The surface this binder covers is built from a short strand, a helix bearing histidines and a glutamate, and surrounding loops rich in arginine and lysine. It belongs to an SprT-like domain-containing protein from Nitrobacteraceae, and the binder is a 69-residue miniprotein. All structures and binding effects here are computed, and none has been measured.

Target sequence: MATTSKVNRRRARASLDRTKQKHRRVKSRPRIDPIPQSYGPLRHACVRFNNQLFGGKLPPCLVTLQRKRCALGYFAGRRFKSSDGTVVTDEIALNPACFAARGAKRVLSTLAHELVHQWQHHYGKPSRSGYHNSEWAAKMAEIGLIPSHTGRPGGKKTGQRMTHFIKPAGRFDRIADAMIAKGFRLAYVERTTKTQRKVALKKRQSKTRYQCPHCQQNAWAKPAANLVCGDCHEPLVP

Starting binder: DELLDKLDPESEEDREKIFNAAFRRLAVEEHPYVDVDEDEYEELTDEIADFMKENDVIFSEAIEYFKNQ

Structure prediction before any mutation:
């Protein structure tokens, strides 16, 4: 009598436990909230870089995701006013179109690049029209981002159109690696590779004028095209 | 601006000037400080130069077209 009752309770408990697990799996399906998933890590990165690279002196900023041609990101000082008009804040924009191809560390380096502009806006002497001057270049180098108009060694250090590369094992590199090791990631990237493929194909299309050496007829085609003049049977030449 | 309309899309010398003028007008609105996407920078210049050649238009007309895309 007691032995049979113990066996039945064990089977009933096992069955109940399976039912609870199944209901818990269904009940516990996480709600996806992409806003904090996207912006929480970016806010944390701003705080970490401010403390470790800028002495904690930078004001808060509004981080935005902005698709802007030719820009990995940008800084715009005093871009926003609070709705009650009492607060003005800076913008740091990151271009989400590049997140997948660039990866977390490169996107973090763009964030730090724009934080140098914020630092210069509040504490330095920025040039007009978004020019990257020698003061900016020195601060970039100090934090471990090497200015380069090509993003590779040997480029110009100042100018209107600038980017950078990461100094290996420099201050930025070590902080970014630590953040990534602790779980920093870009939670969302843009979906469409078909549109990116079409844009990449158009990037390969630059047209060169080809001319028939006999009749002087022109045609416009990609570099290295094999074209023949239909009238003269002569190859068109660039 | 008048000097910009003399830019020749077939001139290698003018190619850099087209790049810089287009970058200011299409890639940035006012004085935002930009971390540049070099791949898109080449694409922008090629698109503008090709448009100018194919349509026989000056730089300012090309920029007007691209601003309304």
């Amino acid at each position: 009598m007691a032995t049979t009752s113990k066996v039945n309770r064990r089977r009933a408990r096992a069955s109940l436990d399976r039912t609870k697990q199944k209901h818990r799996r269904v009940k516990s399906r996480p709600r996806i909230d992409p806003i904090p998933q996207s912006y929480g890590p970016l806010r944390h990165a701003c705080v970490r870089f401010n403390n470790q690279l800028f002495g904690g002196k930078l004001p808060p900023c509004l981080v935005t995701l902005q698709r802007k041609r030719c820009a990995l990101g940008y800084f715009a000082g005093r871009r926003f006013k609070s709705s009650d008009g009492t607060v003005v804040t800076d913008e740091i924009a990151l271009n989400p179109a590049c997140f997948a191809a660039r990866g977390a560390k490169r996107v973090l380096s763009t964030l730090a690049h724009e934080l140098v502009h914020q630092w210069q806006h509040h504490y330095g002497k920025p040039s007009r029209s978004g020019y990257h001057n020698s003061e900016w270049a020195a601060k970039m180098a100090e934090i471990g981002l090497i200015p380069s108009h090509t993003g590779r060694p040997g480029g110009k250090k100042t100018g209107q159109r600038m980017t950078h590369f990461i100094k290996p094992a420099g201050r930025f590199d070590r902080i970014a690696d630590a953040m990534i090791a602790k779980g920093f990631r870009l939670a969302y990237v843009e979906r469409t590779t078909k549109t990116q493929r079409k844009v990449a194909l158009k990037k390969r299309q630059s047209k060169t004028r080809y001319q028939c050496p006999h009749c002087q007829q022109n045609a416009w085609a990609k570099p290295a095209a094999n074209l023949v003049c239909g009238d003269c049977h002569e190859p068109l030449v660039p | 601006d008048e000097l910009l309309d003399k830019l020749d899309p077939e001139s290698e010398e003018d190619r850099e000037k087209i790049f810089n003028a287009a970058f200011r007008r299409l890639a940035v609105e006012e004085h935002p400080y930009v971390d540049v996407d070099e791949d898109e920078y080449e694409e922008l210049t090629d698109e503008i130069a090709d448009f100018m050649k194919e349509n026989d238009v000056i730089f300012s007309e090309a920029i007007e077209y691209f601003k309304n895309q």

Each mutant edits the binder, and is made from and compared with the best design so far.

## Mutant 1: Position 41

Q: Binder Y41, on helix 3, rests against target R161 and hydrogen-bonds to it. What does Y41M do?

A: The prediction is essentially unchanged, so the starting design stays. M41 lies against target C70, while binder F19 picks up R161, which may offset the lost tyrosine contact.

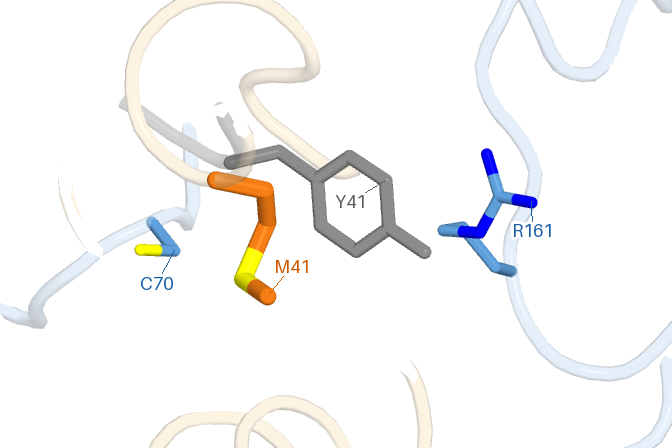
Y41M with target C70 and R161, showing the old side chain in gray, the new in orange and target residues in blue. These views use one predicted model apiece and draw its polar contacts as dashes; the discussion ignores those that don't recur across predictions.

## Mutant 2: Position 37

Q: Binder loop residue D37 pairs its backbone with target C70 and also contacts L72. How does D37T fare?

A: It is a predicted loss, and the binder can no longer be placed reliably. Threonine branches close to the backbone and may suit this loop poorly.

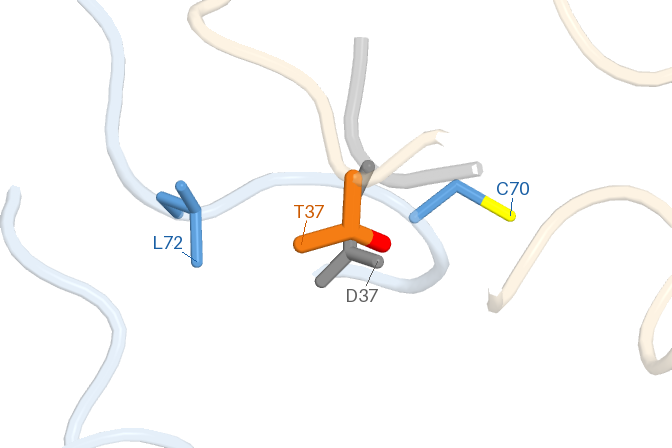
D37T with target C70 and L72, the old binder overlaid on the new.

## Mutant 3: Positions 35, 43 and 47

Q: Binder D35 pairs its backbone with target L72 and G73. Binder E43 grazes target R69, and E47 forms a salt bridge with it. What about D35P/E43G/E47P?

A: The calculation disfavors it and finds no dependable arrangement. Proline cannot donate a backbone hydrogen bond, and both proline and glycine tend to destabilize helices, so any of the edits could contribute.

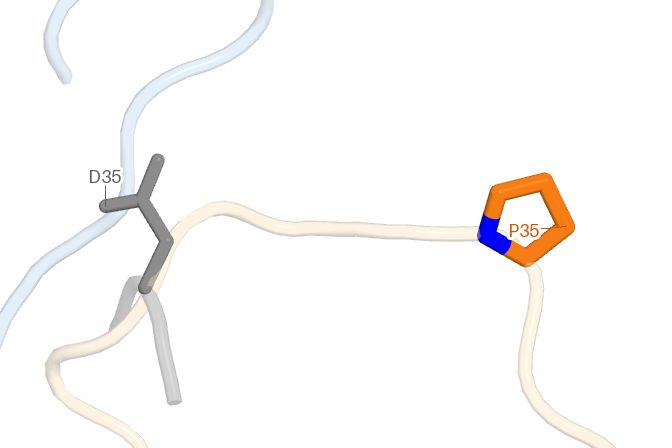
D35P, with the old binder overlaid on the new.

## Mutant 4: Positions 33, 34 and 46

Q: Binder Y33 nestles against target F75, H117 and G130, V34 meets target A71, and D46 has no lasting contact. What follows from Y33N/V34N/D46S?

A: A predicted loss follows, with the binder's position uncertain. Replacing two largely hydrophobic contacts with polar asparagines is a plausible cause.

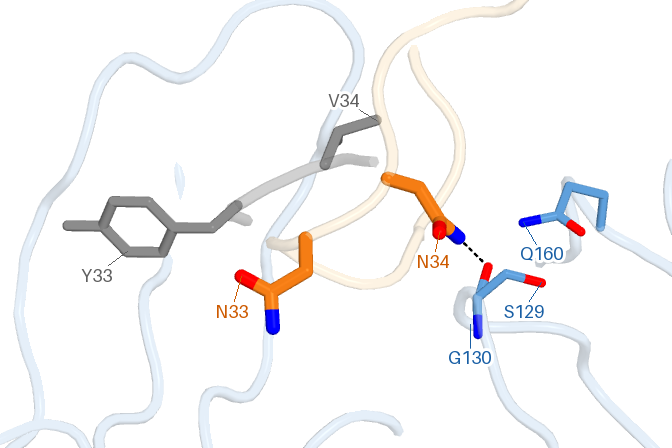
Y33N/V34N with target S129, G130 and Q160, the binders overlaid.

## Mutant 5: Positions 35, 36 and 50

Q: Binder D35 hydrogen-bonds to target T110 and T163, V36 lies along target R161 and M162, and D50 has no regular partner. How does D35N/V36Q/D50W compare?

A: It is strongly disfavored by the calculation. No trustworthy contacts emerge, though polar glutamine may be a poor substitute for strand-friendly valine.

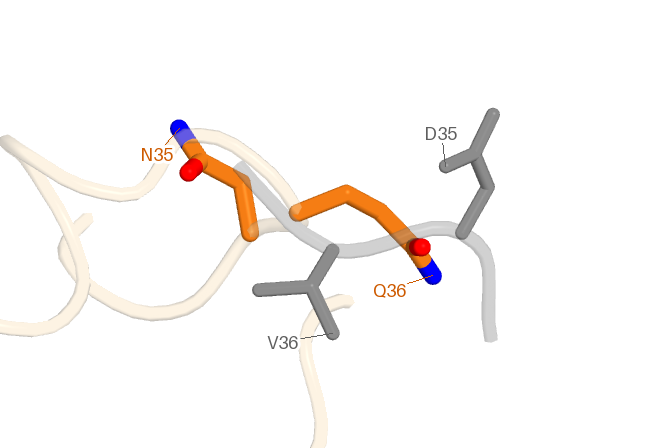
D35N/V36Q, with the old binder overlaid on the new.

## Mutant 6: Positions 35, 50 and 54

Q: Binder D35 also sits beside target H113 and E114, whereas D50 and E54 lack steady partners. What does D35H/D50W/E54D bring?

A: It brings a predicted loss and an uncertain placement. Histidine's ring may fit this site badly, but its effect is not isolated.

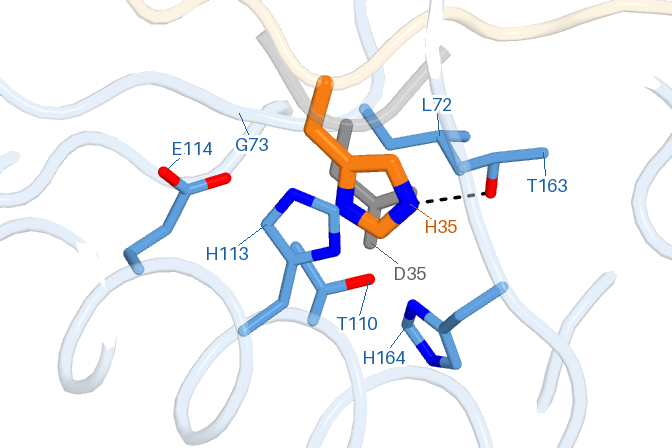
D35H among target L72, G73, T110, H113, E114 and T163.

## Mutant 7: Positions 27, 35 and 51

Q: Binder A27 brushes the target's K68–C70 loop, D35 holds its negative charge near target E114, and F51 makes no lasting contact. What happens with A27L/D35I/F51Y?

A: This is a predicted gain, and it becomes the best design so far. I35 keeps the backbone bonds to target L72 and G73 and fits against T110, H113 and E114, while L27 and Y51 add little contact. Relief of charge repulsion is a likely reason, although no mutant tests D35I alone. The binder also shifts: its E30 and E43 form salt bridges with target K68 and K203 respectively, and its E16 loses one with target R161.

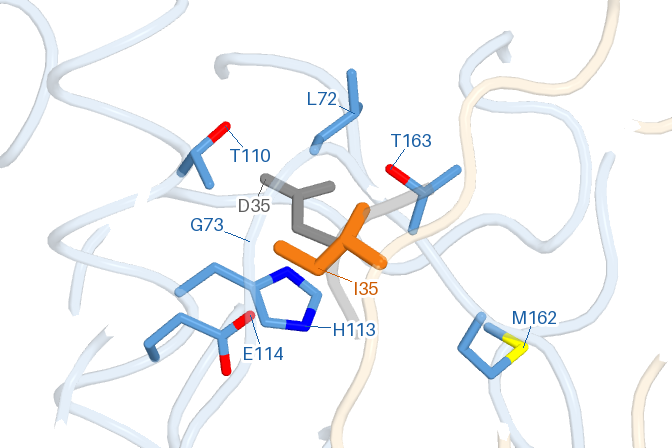
D35I among target L72, G73, T110, H113, E114 and T163.

## Mutant 8: Positions 15, 24 and 40

Q: Binder R15 skims target W220, and R24 has no steady partner. Binder E40 contacts target R69 and C70, hydrogen-bonding to the latter's backbone. Where does R15W/R24H/E40A lead?

A: The calculation favors it, and all three edits carry forward. W15 has no lasting contact, H24 reaches target Q160, and A40 stays against target C70. Small, helix-friendly alanine may sit more comfortably against this loop, but the credit cannot be divided.

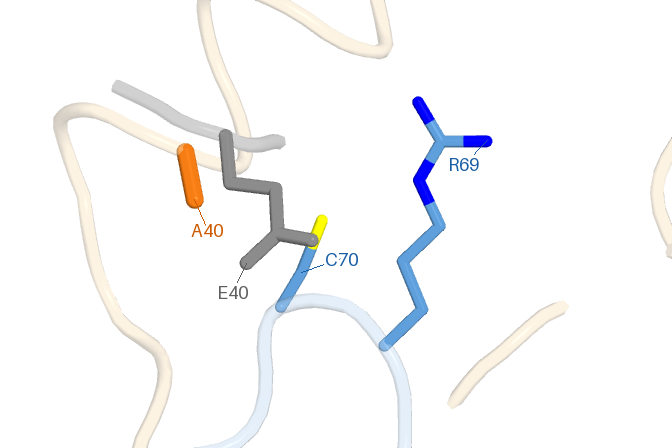
E40A with target R69 and C70.

## Mutant 9: Positions 33, 35 and 43

Q: Binder Y33 contacts target F75, H117 and G130, I35 lies between the target's strand and helix, and E43 meets target K203. What does Y33M/I35R/E43A do?

A: The predicted loss is large, leaving no reliable complex. Arginine could complement target E114 in charge, yet may be too long for the site. Losing the tyrosine ring could also matter.

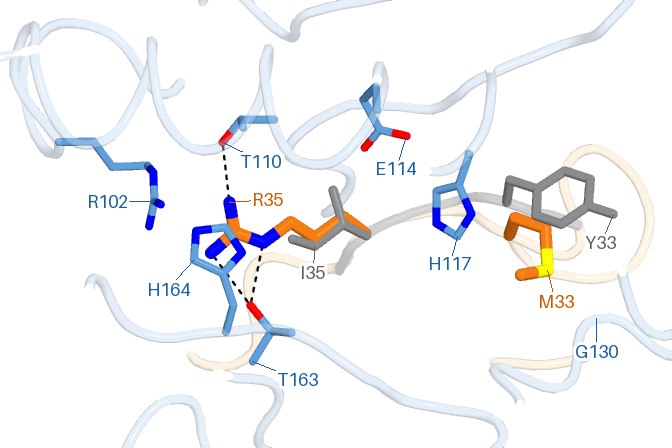
Y33M/I35R with target R102, T110, E114, H117, G130 and T163.

## Mutant 10: Positions 32, 41 and 44

Q: Binder P32 touches target S129, Y41 now rests on target C70, and L44 covers target R69 and C70. How does P32S/Y41F/L44G fare?

A: The calculation strongly disfavors it and cannot settle the binder's position. Glycine removes leucine's side chain and may loosen helix 3, while serine may make the loop floppier.

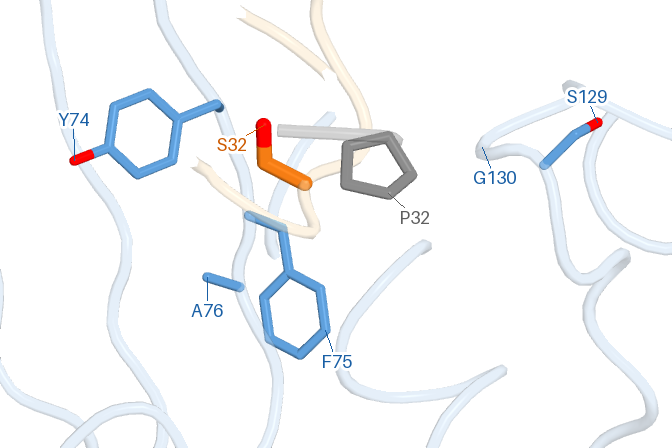
P32S with target Y74, F75, A76, S129 and G130.

## Mutant 11: Positions 34, 37 and 66

Q: Binder V34 contacts target A71 and Y74, D37 meets target C70 and L72, and F66 grazes target R69. What about V34W/D37K/F66D?

A: A large predicted loss results, with contacts too uncertain to read. Tryptophan may crowd the strand, and lysine brings positive charge toward an already basic surface.

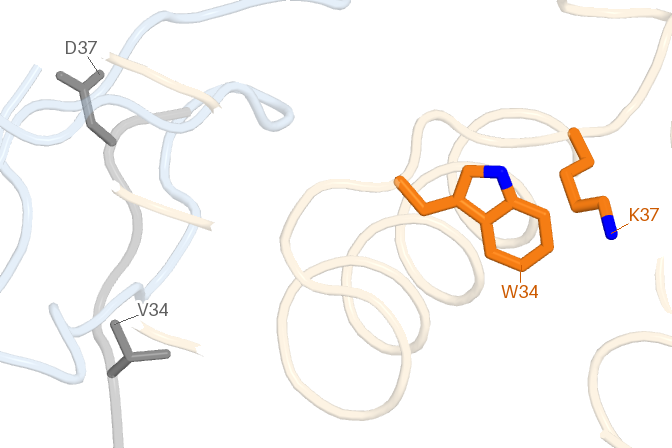
V34W/D37K, with the old binder overlaid on the new.

## Mutant 12: Position 41 again

Q: Binder Y41 leans on target C70, whereas in the starting design it bonded to target R161. What does Y41M do in this setting?

A: It gives a large predicted gain and becomes the best design so far. M41 keeps the contact with target C70, and binder L27 joins it there, a small change that does not fully explain the gain. Flexible methionine may fit better, and unlike in mutant 1, there is no tyrosine hydrogen bond to give up.

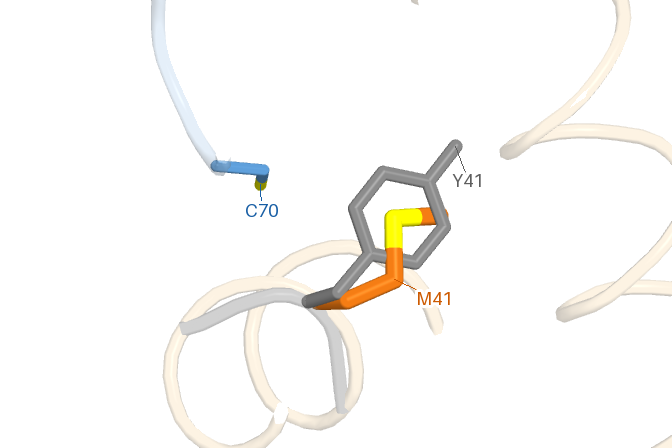
Y41M beside target C70.

## Mutant 13: Positions 19, 31 and 41

Q: Binder F19, H31 and M41 touch target R161, Y74 and C70 respectively. How does F19E/H31F/M41W compare?

A: It is heavily disfavored by the calculation. E19 forms a salt bridge with target R161, F31 contacts target K68 and Y74, and W41 stays on target C70. However, binder L26 and E30 lose their bonds to target K68, and binder L27 leaves C70. The larger rings may disturb the fit around this target loop.

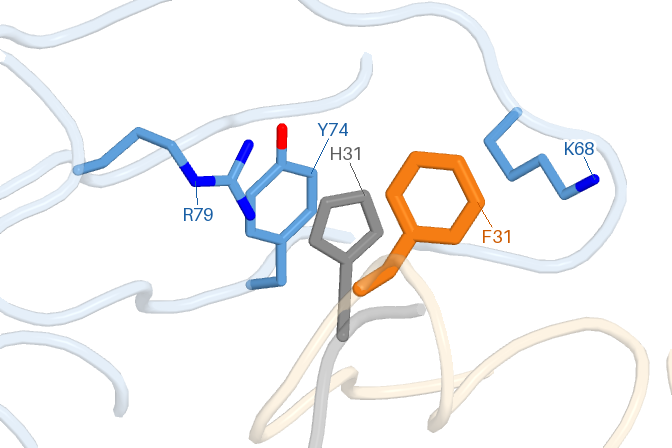
H31F with target K68, Y74 and R79.

## Mutant 14: Positions 28, 29 and 36

Q: Binder V28 just reaches target Q160, E29 has no regular partner, and V36 contacts target C70 and R161. What comes of V28I/E29D/V36I?

A: The prediction stays about level, and the edits are not kept. I28 sits more firmly on target Q160, while I36 retains target R161 but loses C70. These conservative changes may cancel out.

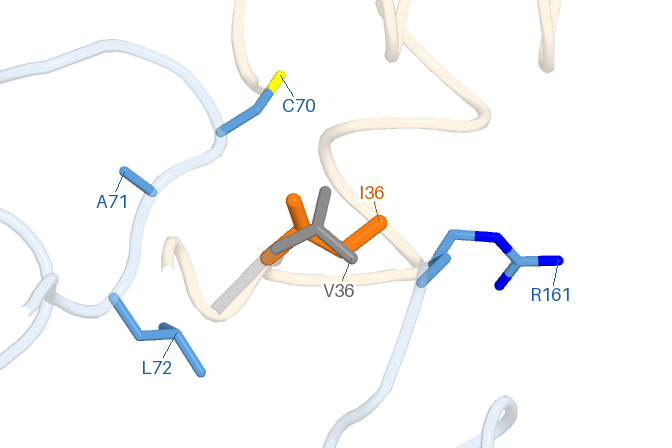
V36I with target C70, A71, L72 and R161.

## Mutant 15: Position 20

Q: Binder N20 lightly touches target R161. What does N20D do?

A: The calculation is indifferent, so N20 stays. D20 still only grazes the arginine, probably too loosely for the opposite charges to help.

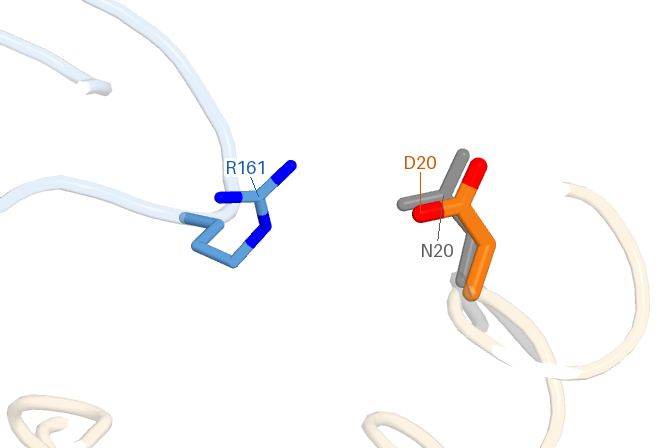
N20D beside target R161.

## Mutant 16: Position 28

Q: Binder V28 makes glancing contact with target Q160. How does V28I fare alone?

A: There is no appreciable predicted change, and V28 remains. The contact is still marginal, suggesting that this position contributes little.

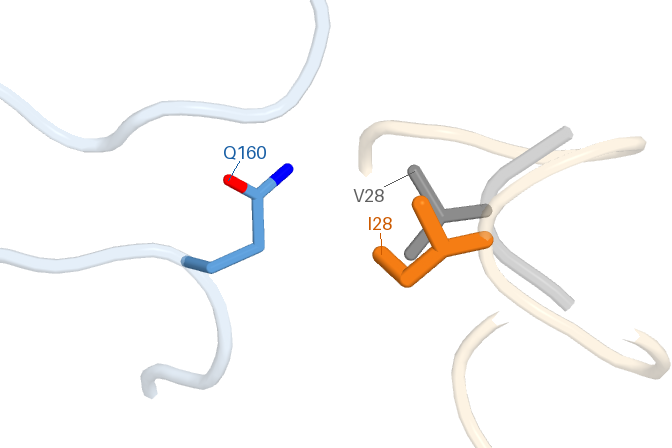
V28I beside target Q160.

## What this target wants

The best design overall is mutant 12, which carries R15W/R24H/A27L/D35I/E40A/Y41M/F51Y. It shows a large predicted gain over the start, and its interface is modelled with confidence.

Final binder: DELLDKLDPESEEDWEKIFNAAFHRLLVEEHPYVIVDEDAMEELTDEIADYMKENDVIFSEAIEYFKNQ

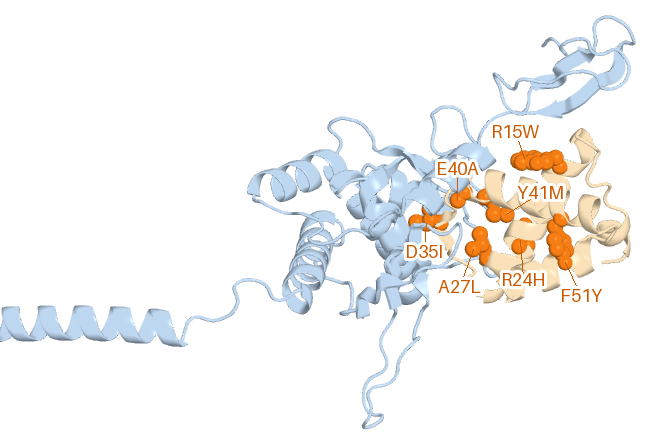
The final complex, with the target pale blue, the binder pale orange and side chains that differ from the start as orange spheres.

The predictions favor a binder whose backbone pairs with target L72 and G73 at position 35, and with target C70 at position 37. Hydrophobic isoleucine appears to suit position 35, beside target E114. Proline, asparagine, histidine and arginine there all belong to disfavored mutants, though always alongside other edits. At position 37, aspartate is favored over threonine.

Around target C70, the favored design places nonpolar, nonaromatic side chains: binder L27, V36, A40, M41 and L44. Methionine at 41 has the clearest support, but only once the earlier edits are present. Binder P32, Y33 and V34 extend the contact with a rigid loop residue, an aromatic ring and a small hydrophobic group. At the rim, acidic binder E30, E38, D39 and E47 pair with target K68, R161, R204 and R69 respectively.

Mostly through combined edits, the predictions argue against glycine or proline in helix 3, polar replacements at 33, 34 and 36, and tryptophan at 34 or 41.